Scientist: What is the target, and where does the binder sit?

Colleague: It is a DUF1566 domain-containing protein from Paracoccaceae, possibly just one domain of it. The binder, a nanobody, sits against a helix and a neighbouring stretch of loops and strands.

Scientist: The target sequence is MLLARKPFKKLNDYKAIVCAFAFLAPSTHAVSANSSKTYFSKGPVAVDVMEGLEWMRCSIGQVWSDETCVGEPMQLHYAAISVVLERTLASSGEGWRLPTRKELIALIETNDEPPMINAKYFPATYAGSYWTADKNRFLANGHWVVNFYTGHSYGRAANTQSFAIRLVKDR

The starting nanobody is DVQLQASGGGSVQAGGSLRLSCVASQNIDDFLFMGWYRQVPGSQRERVALIIGDITSYAGSVEGRFTISRDNAKNSIYLQMNNLKPEDSAVYYCRAYDFREYWGQGTQVTVSS

Structure prediction before any mutation:
């Protein structure tokens, strides 16, 4: 198998190679590790059939409008989550909840630029930390958050900090 | 369908106060959130204040001067606007959201020097 791979930093590099290829076989292929997950889109909801989950596509404080999320996500203290869940239940009639750390990590995708999420399904995601339902068992009042700027989770968030919220429900 | 009726706009001198009201045609506890937005000619609408239950959030430019509140018995939200500045002049809209968005008609606020 012939692999004609060259550093492809700039388009102009092709002009410098023309003479070198006069007697050689054709160009190489590039393989990238692409793990983009797909969902079934149901308006403001992204359905994860494999895991049996439905995700709100917008962060709390945003509005689903014109097939995207409009407005700035709210960042709220941990104590506000119970109010958000109560209002979501009252408005939707459905049992939306805070995701676990594992569930929210599963939304992470590596991108060239933050946020580290598939913006096709989760447009206008805040490039920062989101609350999870998981407490840190080894740190009093410590909570796990997932940061979509870094693509990592962190277990030392305090109740008094303010972070974004994305809700999920079981199908 | 849901109707939102905004009122209370008007003209005031800088440093003055106004109170906007928004009455919903249904129980406001059925919305996920409600809020106030404003638009000056040539700009997009910007969020001024948001309320989810008893939780409030404000744009930085109005924090400390404006207060959003609600009265469930009257199916209403309010925007108390204090220490008004000429840059607060805009058409103000109320909004409700329950996975569908609803807008009230605008009410003009004009603040003169």
């Amino acid at each position: 198998m012939l692999l004609a791979r060259k550093p492809f930093k700039k388009l102009n590099d092709y002009k410098a190679i023309v003479c070198a290829f006069a007697f050689l076989a054709p160009s190489t292929h590039a393989v990238s590790a692409n793990s983009s997950k797909t969902y079934f889109s149901k308006g403001p909801v992204a359905v994860d059939v494999m895991e049996g989950l439905e995700w709100m596509r917008c962060s709390i404080g945003q509005v689903w409008s014109d097939e995207t999320c409009v407005g700035e996500p709210m960042q709220l203290h941990y104590a506000a989550i119970s109010v958000v869940l109560e209002r979501t239940l009252a408005s939707s009639g459905e049992g939306w909840r805070l995701p676990t750390r594992k569930e929210l990590i599963a939304l992470i995708e590596t991108n060239d630029e933050p946020p580290m999420i598939n913006a096709k399904y989760f447009p206008a995601t805040y490039a920062g930390s989101y609350w999870t339902a998981d407490k840190n068992r080894f740190l009093a009042n410590g909570h796990w958050v997932v940061n979509f700027y870094t693509g990592h989770s962190y277990g030392r968030a305090a109740n008094t900090q303010s972070f974004a919220i994305r809700l999920v429900k079981d199908r | 369908d849901v109707q939102l009726q905004a009122s209370g706009g008007g003209s005031v001198q800088a440093g003055g106060s106004l109170r906007l009201s928004c009455v919903a045609s249904q129980n406001i506890d059925d919305f996920l959130f409600m809020g106030w937005y404003r638009q000056v000619p040539g700009s997009q609408r910007e969020r001024v204040a948001l309320i989810i239950g008893d939780i409030t959030s404000y744009a930085g430019s109005v924090e400390g001067r404006f207060t959003i509140s609600r009265d469930n018995a009257k199916n209403s939200i309010y925007l108390q606007m204090n220490n008004l500045k000429p840059e607060d002049s805009a058409v103000y809209y109320c909004r409700a959201y329950d996975f569908r968005e609803y807008w009230g008609q605008g009410t003009q606020v004009t603040v003169s020097s």

How should I read the results?

Colleague: All structures and outcomes here are computed predictions about the interface, not measurements. Numbering runs sequentially along each chain, without an antibody scheme.

Scientist: What does Asp29Gly do? In the nanobody's CDR1, Asp29 forms a salt bridge and a backbone hydrogen bond with the target's Arg87.

Colleague: The modelled interaction is essentially unchanged, so the baseline, our best design so far, stays. Glycine loses the salt bridge but keeps the hydrogen bond, suggesting the charge pair adds little.

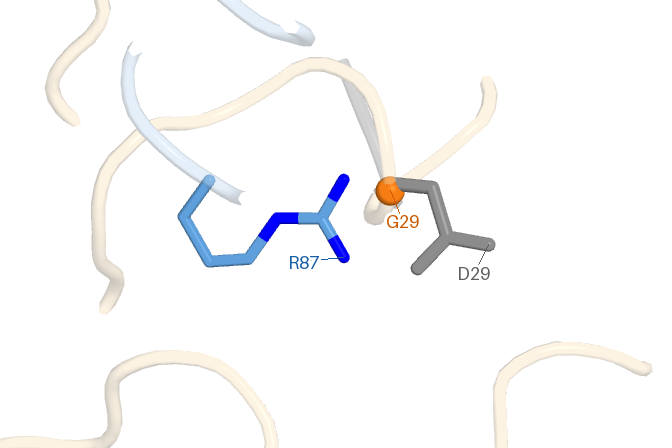
Asp29Gly beside Arg87, with the old side chain gray, the new one orange and target residues blue. The close-ups each come from a single predicted structure, whose polar contacts are dashed; the description keeps to bonds found in a majority of the models.

Scientist: And Leu32His, also in CDR1? Leu32 rests against the target helix at Arg87 and Thr88.

Colleague: The predicted effect is negative. Histidine keeps those neighbours and hydrogen-bonds to Thr88, but a polar ring probably suits this spot less than a hydrocarbon chain.

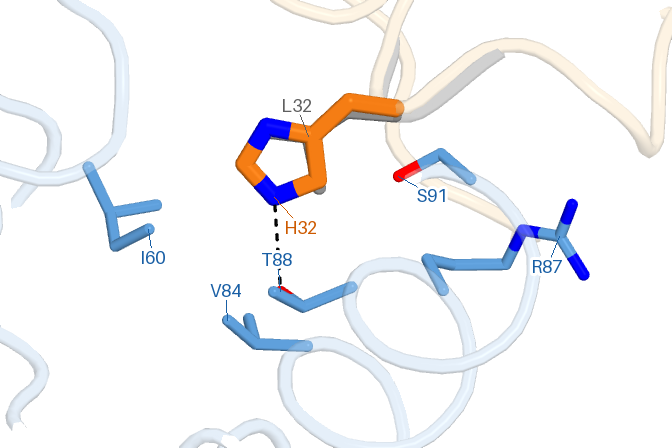
Leu32His with target Ile60, Val84, Arg87, Thr88 and Ser91.

Scientist: In CDR2, Ile52 touches the target's Met74 and Arg87. What about Ile52Val?

Colleague: It is predicted to destabilize the complex. Valine meets target Val83 instead, and the nanobody moves, losing hydrogen bonds from Asp29 to target Arg87 and from framework Arg47 to target Gly61. The shorter chain may support this orientation poorly.

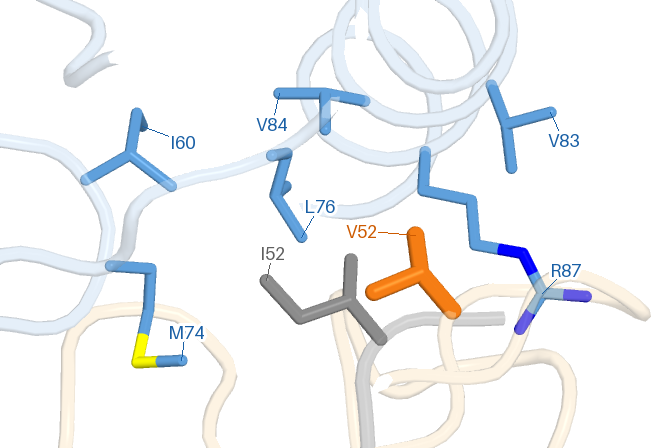
Ile52Val with target Ile60, Met74, Leu76, Val83, Val84 and Arg87.

Scientist: Phe33, in CDR1, lies over the target's Gly61 and Val63. How does Phe33Glu fare?

Colleague: The modelled interaction gets much weaker. The binder repositions and glutamate lies against target Met74. Although Arg47 gains a salt bridge to target Glu72, placing a charge on this nonpolar surface is probably costly.

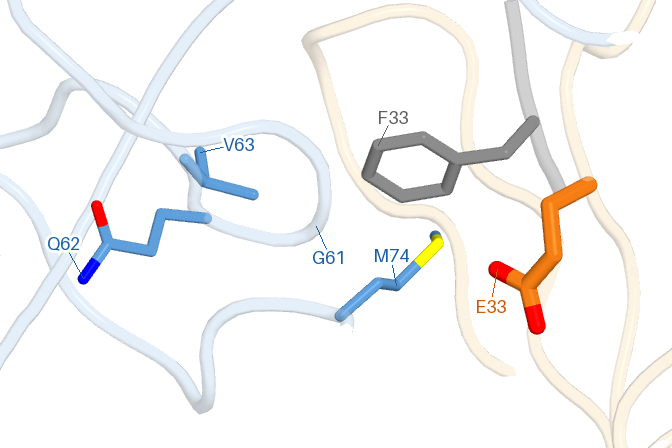
Phe33Glu with target Gly61, Gln62, Val63 and Met74.

Scientist: What of Asp54Gly in CDR2, where aspartate only grazes the target's Val83?

Colleague: The predicted effect is negative. Glycine grazes Val83 too, so the contacts offer no explanation.

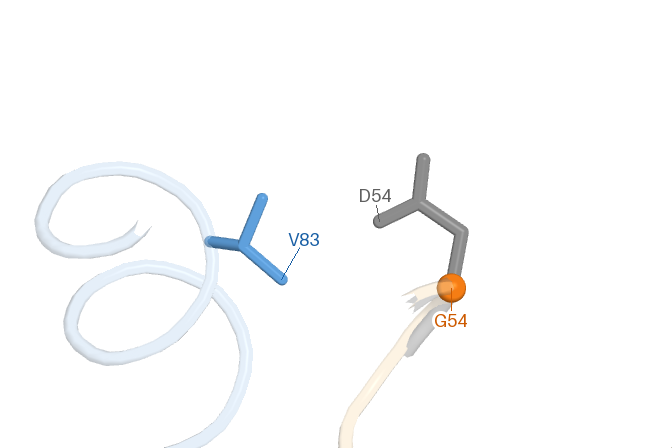
Asp54Gly near target Val83.

Scientist: Suppose Leu32, against target Arg87 and Thr88, is changed by Leu32Ile?

Colleague: The modelled interaction gets stronger, and this variant becomes the baseline. Isoleucine contacts target Val84 and Arg87. The nanobody resettles, bringing Phe33 and Arg47 onto target Met74 and Ile52 onto target Leu76. Branching nearer the backbone seems to favor this hydrophobic fit, despite some lost hydrogen bonds.

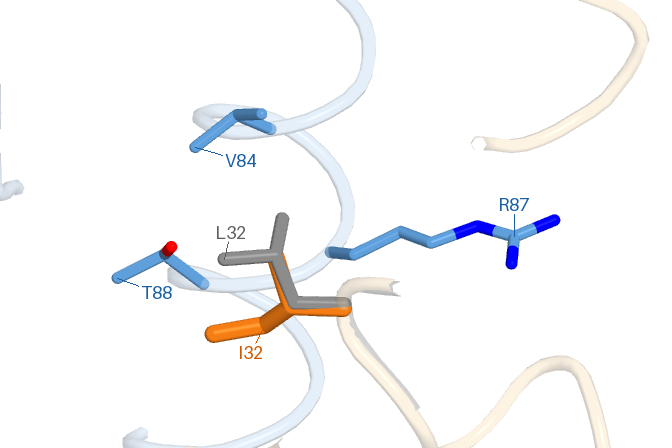
Leu32Ile with target Val84, Arg87 and Thr88, the old binder overlaid on the new pose.

Scientist: In CDR3, Phe99 now touches the target's Met56, Ile60 and Thr88. What does Phe99Leu do?

Colleague: The predicted effect is neutral, so we keep phenylalanine. Leucine meets target Pro44 and Met56. As the binder shifts, Ile32 loses helix contacts while Asp29 and Asp30 gain backbone hydrogen bonds there, perhaps an even trade.

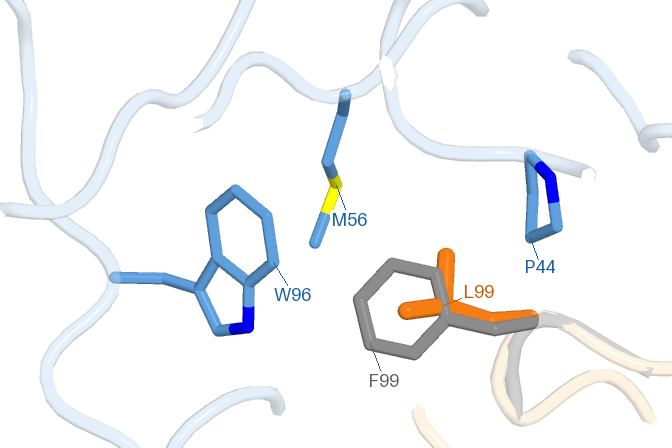
Phe99Leu with target Pro44, Met56 and Trp96, the old binder overlaid on the new pose.

Scientist: And Ile55Trp? That CDR2 isoleucine sits against the target's Ala79 and Ala80.

Colleague: The modelled interaction holds steady, as does the baseline. Tryptophan spans target Leu76, His77 and Ala80, so there seems to be room for bulk but no reward.

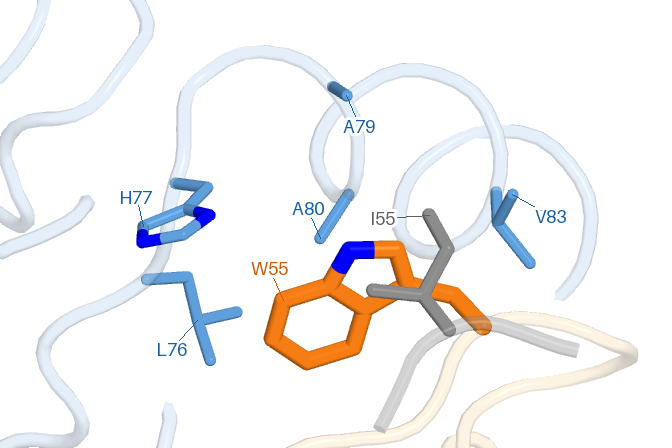
Ile55Trp with target Leu76, His77, Ala79, Ala80 and Val83.

Scientist: Phe33 now contacts target Gly61 and Met74. What happens with Phe33His?

Colleague: Predicted stability hardly changes, and phenylalanine stays. Histidine keeps Gly61 and hydrogen-bonds to the backbone of target Gln62, while a shift costs Ile32 its helix contacts. A flat ring may be enough here, even a polar one.

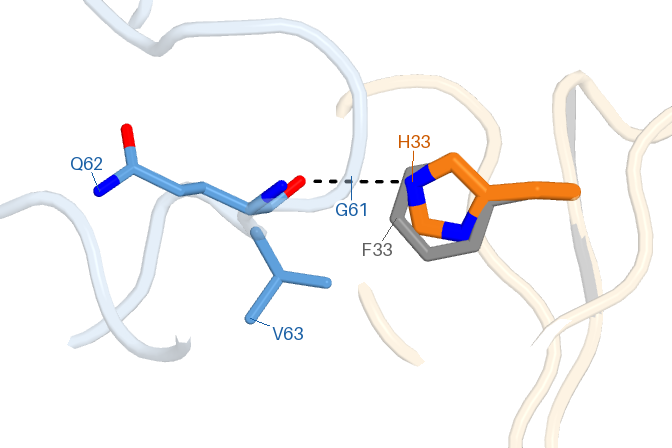
Phe33His with target Gly61, Gln62 and Val63, the old binder overlaid on the new pose.

Scientist: What about Ile52Val on this baseline, where Ile52 touches target Leu76 and Val83?

Colleague: It is predicted to stabilize the complex and is carried forward. Valine nestles against target Ala80 and Val83. The same change was unfavorable alongside Leu32, so Ile32 has apparently moved this position to where a smaller side chain fits.

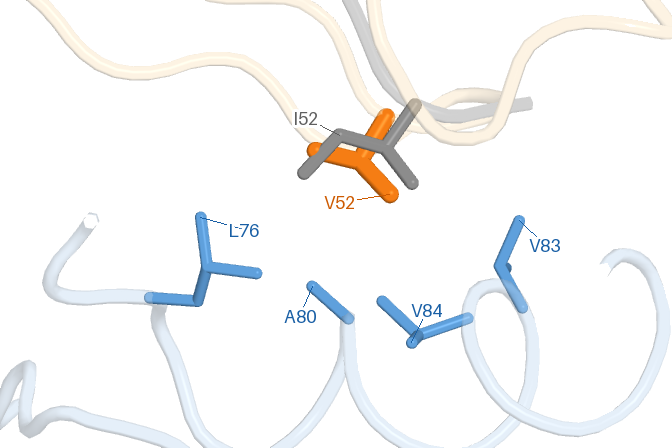
Ile52Val with target Leu76, Ala80, Val83 and Val84.

Scientist: How about Phe99Val + Arg100Leu in CDR3? Phe99 contacts target Met56, Ile60 and Thr88, while Arg100 just brushes Val63.

Colleague: The pair makes no real predicted difference and is set aside. Both new residues only skim the target, which suggests the phenylalanine's contacts are dispensable.

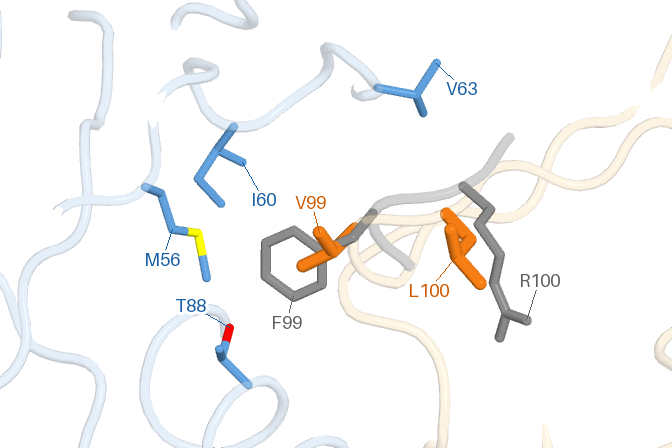
Phe99Val + Arg100Leu with target Met56, Ile60, Val63 and Thr88.

Scientist: Ile32 leans on target Val84 and Arg87. What does Ile32Pro do?

Colleague: The predicted effect is strongly negative. Proline makes only faint contact with the helix. It probably lacks the reach, and its rigid backbone may distort CDR1.

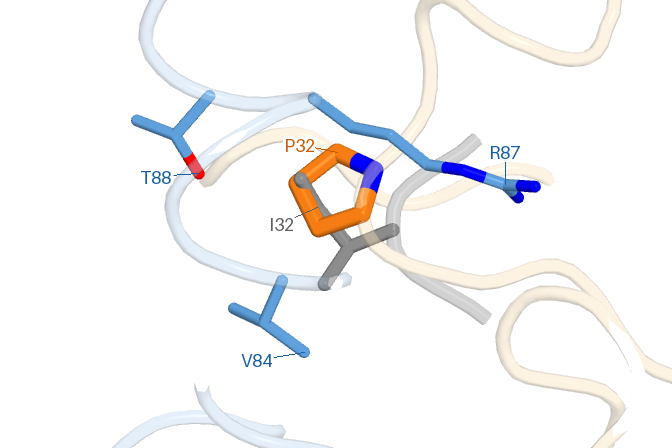
Ile32Pro with target Val84, Arg87 and Thr88.

Scientist: And Ile55Val + Phe99Leu? Ile55 touches target Ala79 and Ala80, and Phe99 touches Met56, Ile60 and Thr88.

Colleague: The modelled interaction gets stronger, and both changes enter the baseline. Val55 adds target His77 to the alanines, while Leu99 keeps only Met56. Smaller side chains may let the surfaces settle together. Phe99Leu alone was neutral, but on an earlier baseline, so neither change can take the credit.

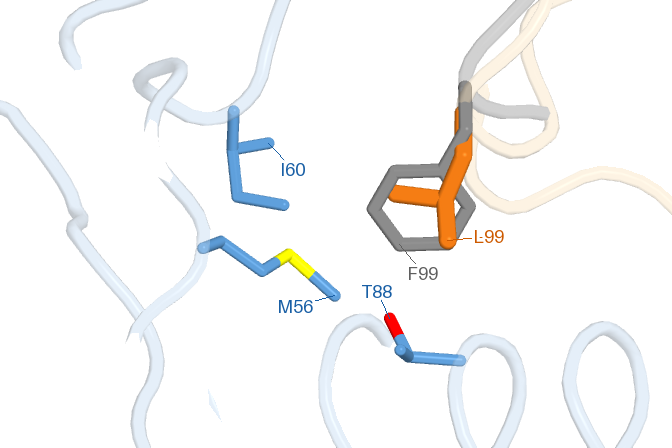
Phe99Leu with target Met56, Ile60 and Thr88.

Scientist: What about Phe33Tyr + Asp98Gly? Phe33 covers target Gly61 and Met74, and Asp98 in CDR3 lightly meets Ser91.

Colleague: Together they are predicted to destabilize the complex greatly. Tyrosine keeps only Met74, glycine has no lasting contact, and Arg47 loses its salt bridge to target Glu72. The hydroxyl may crowd the site, or glycine may loosen CDR3; this variant cannot separate the two.

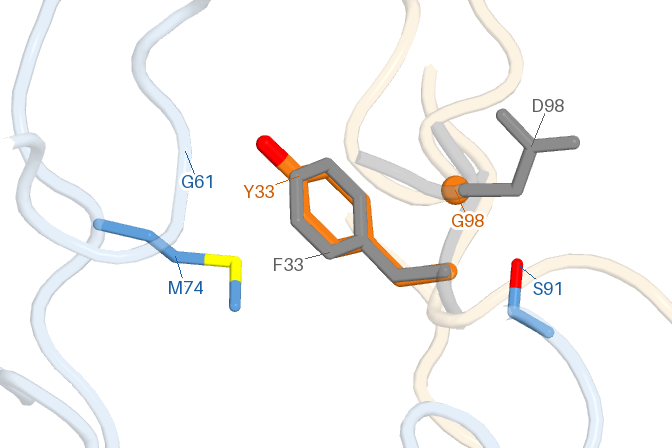
Phe33Tyr + Asp98Gly with target Gly61, Met74 and Ser91, the old binder overlaid on the new pose.

Scientist: Ile32 now touches target Val84, Arg87 and Thr88. What does Ile32Leu do?

Colleague: The modelled interaction gets far weaker. Leucine keeps only Thr88, and the nanobody slides, pulling Phe33 and Arg47 off target Met74 and Val52 off target Ala80. These residues are isomers, so shape is the likely cause.

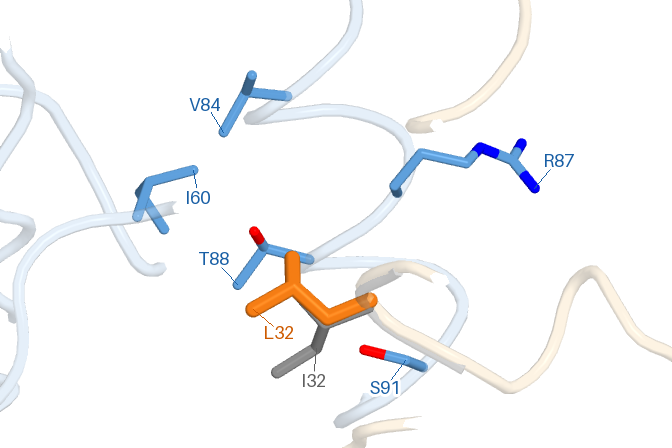
Ile32Leu with target Ile60, Val84, Arg87, Thr88 and Ser91, the old binder overlaid on the new pose.

Scientist: And Tyr97Gly? This CDR3 tyrosine lies along the target from Ile60 to Val63, hydrogen-bonding to the backbone of Gly61 and Gln62.

Colleague: The predicted effect is severely negative, and the nanobody can no longer be placed reliably. Removing both the ring and its hydrogen bonding probably takes away an anchor.

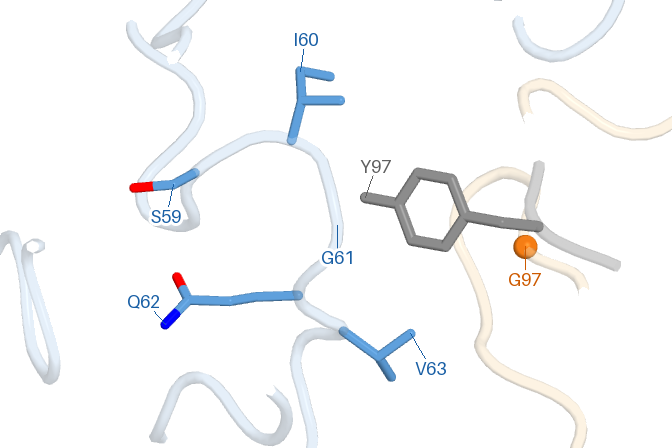
Tyr97Gly with target Ser59, Ile60, Gly61, Gln62 and Val63.

Scientist: Which design comes out best overall?

Colleague: The one with Leu32Ile + Ile52Val + Ile55Val + Phe99Leu. Its modelled interaction is much stronger than at the start, and its interface is confidently predicted.

Its sequence is DVQLQASGGGSVQAGGSLRLSCVASQNIDDFIFMGWYRQVPGSQRERVALIVGDVTSYAGSVEGRFTISRDNAKNSIYLQMNNLKPEDSAVYYCRAYDLREYWGQGTQVTVSS

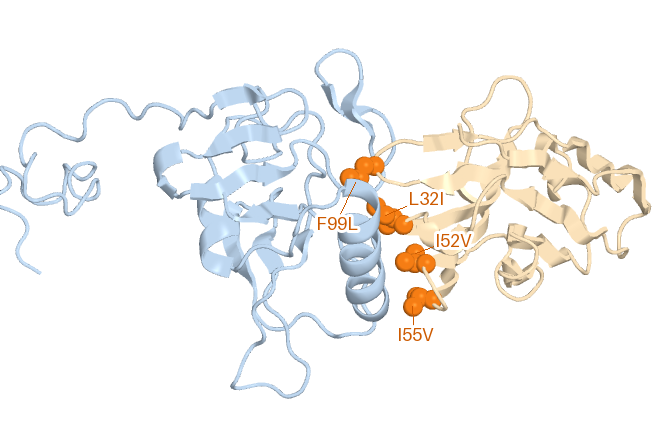
The final complex, target pale blue and nanobody pale orange, with changed side chains as orange spheres.

Scientist: So what does this target want from a binder?

Colleague: The predictions favor Tyr97 along the target's Ile60 to Val63 stretch, and Ile32 against the helix at Val84, Arg87 and Thr88. Binder position 33 suits a ring, phenylalanine or histidine, over target Gly61. With Ile32 present, they favor valine at 52, facing target Ala80 and Val83, and then valine at 55 together with leucine at 99. Positions 55 and 99 otherwise look tolerant, and Asp29's charge seemed optional in the starting design.

They argue against leucine, histidine or proline at 32, glutamate at 33, glycine at 54 or 97, and Tyr33 combined with Gly98. Shape appears to count for more than extra bulk, and a change rejected in one orientation can suit another.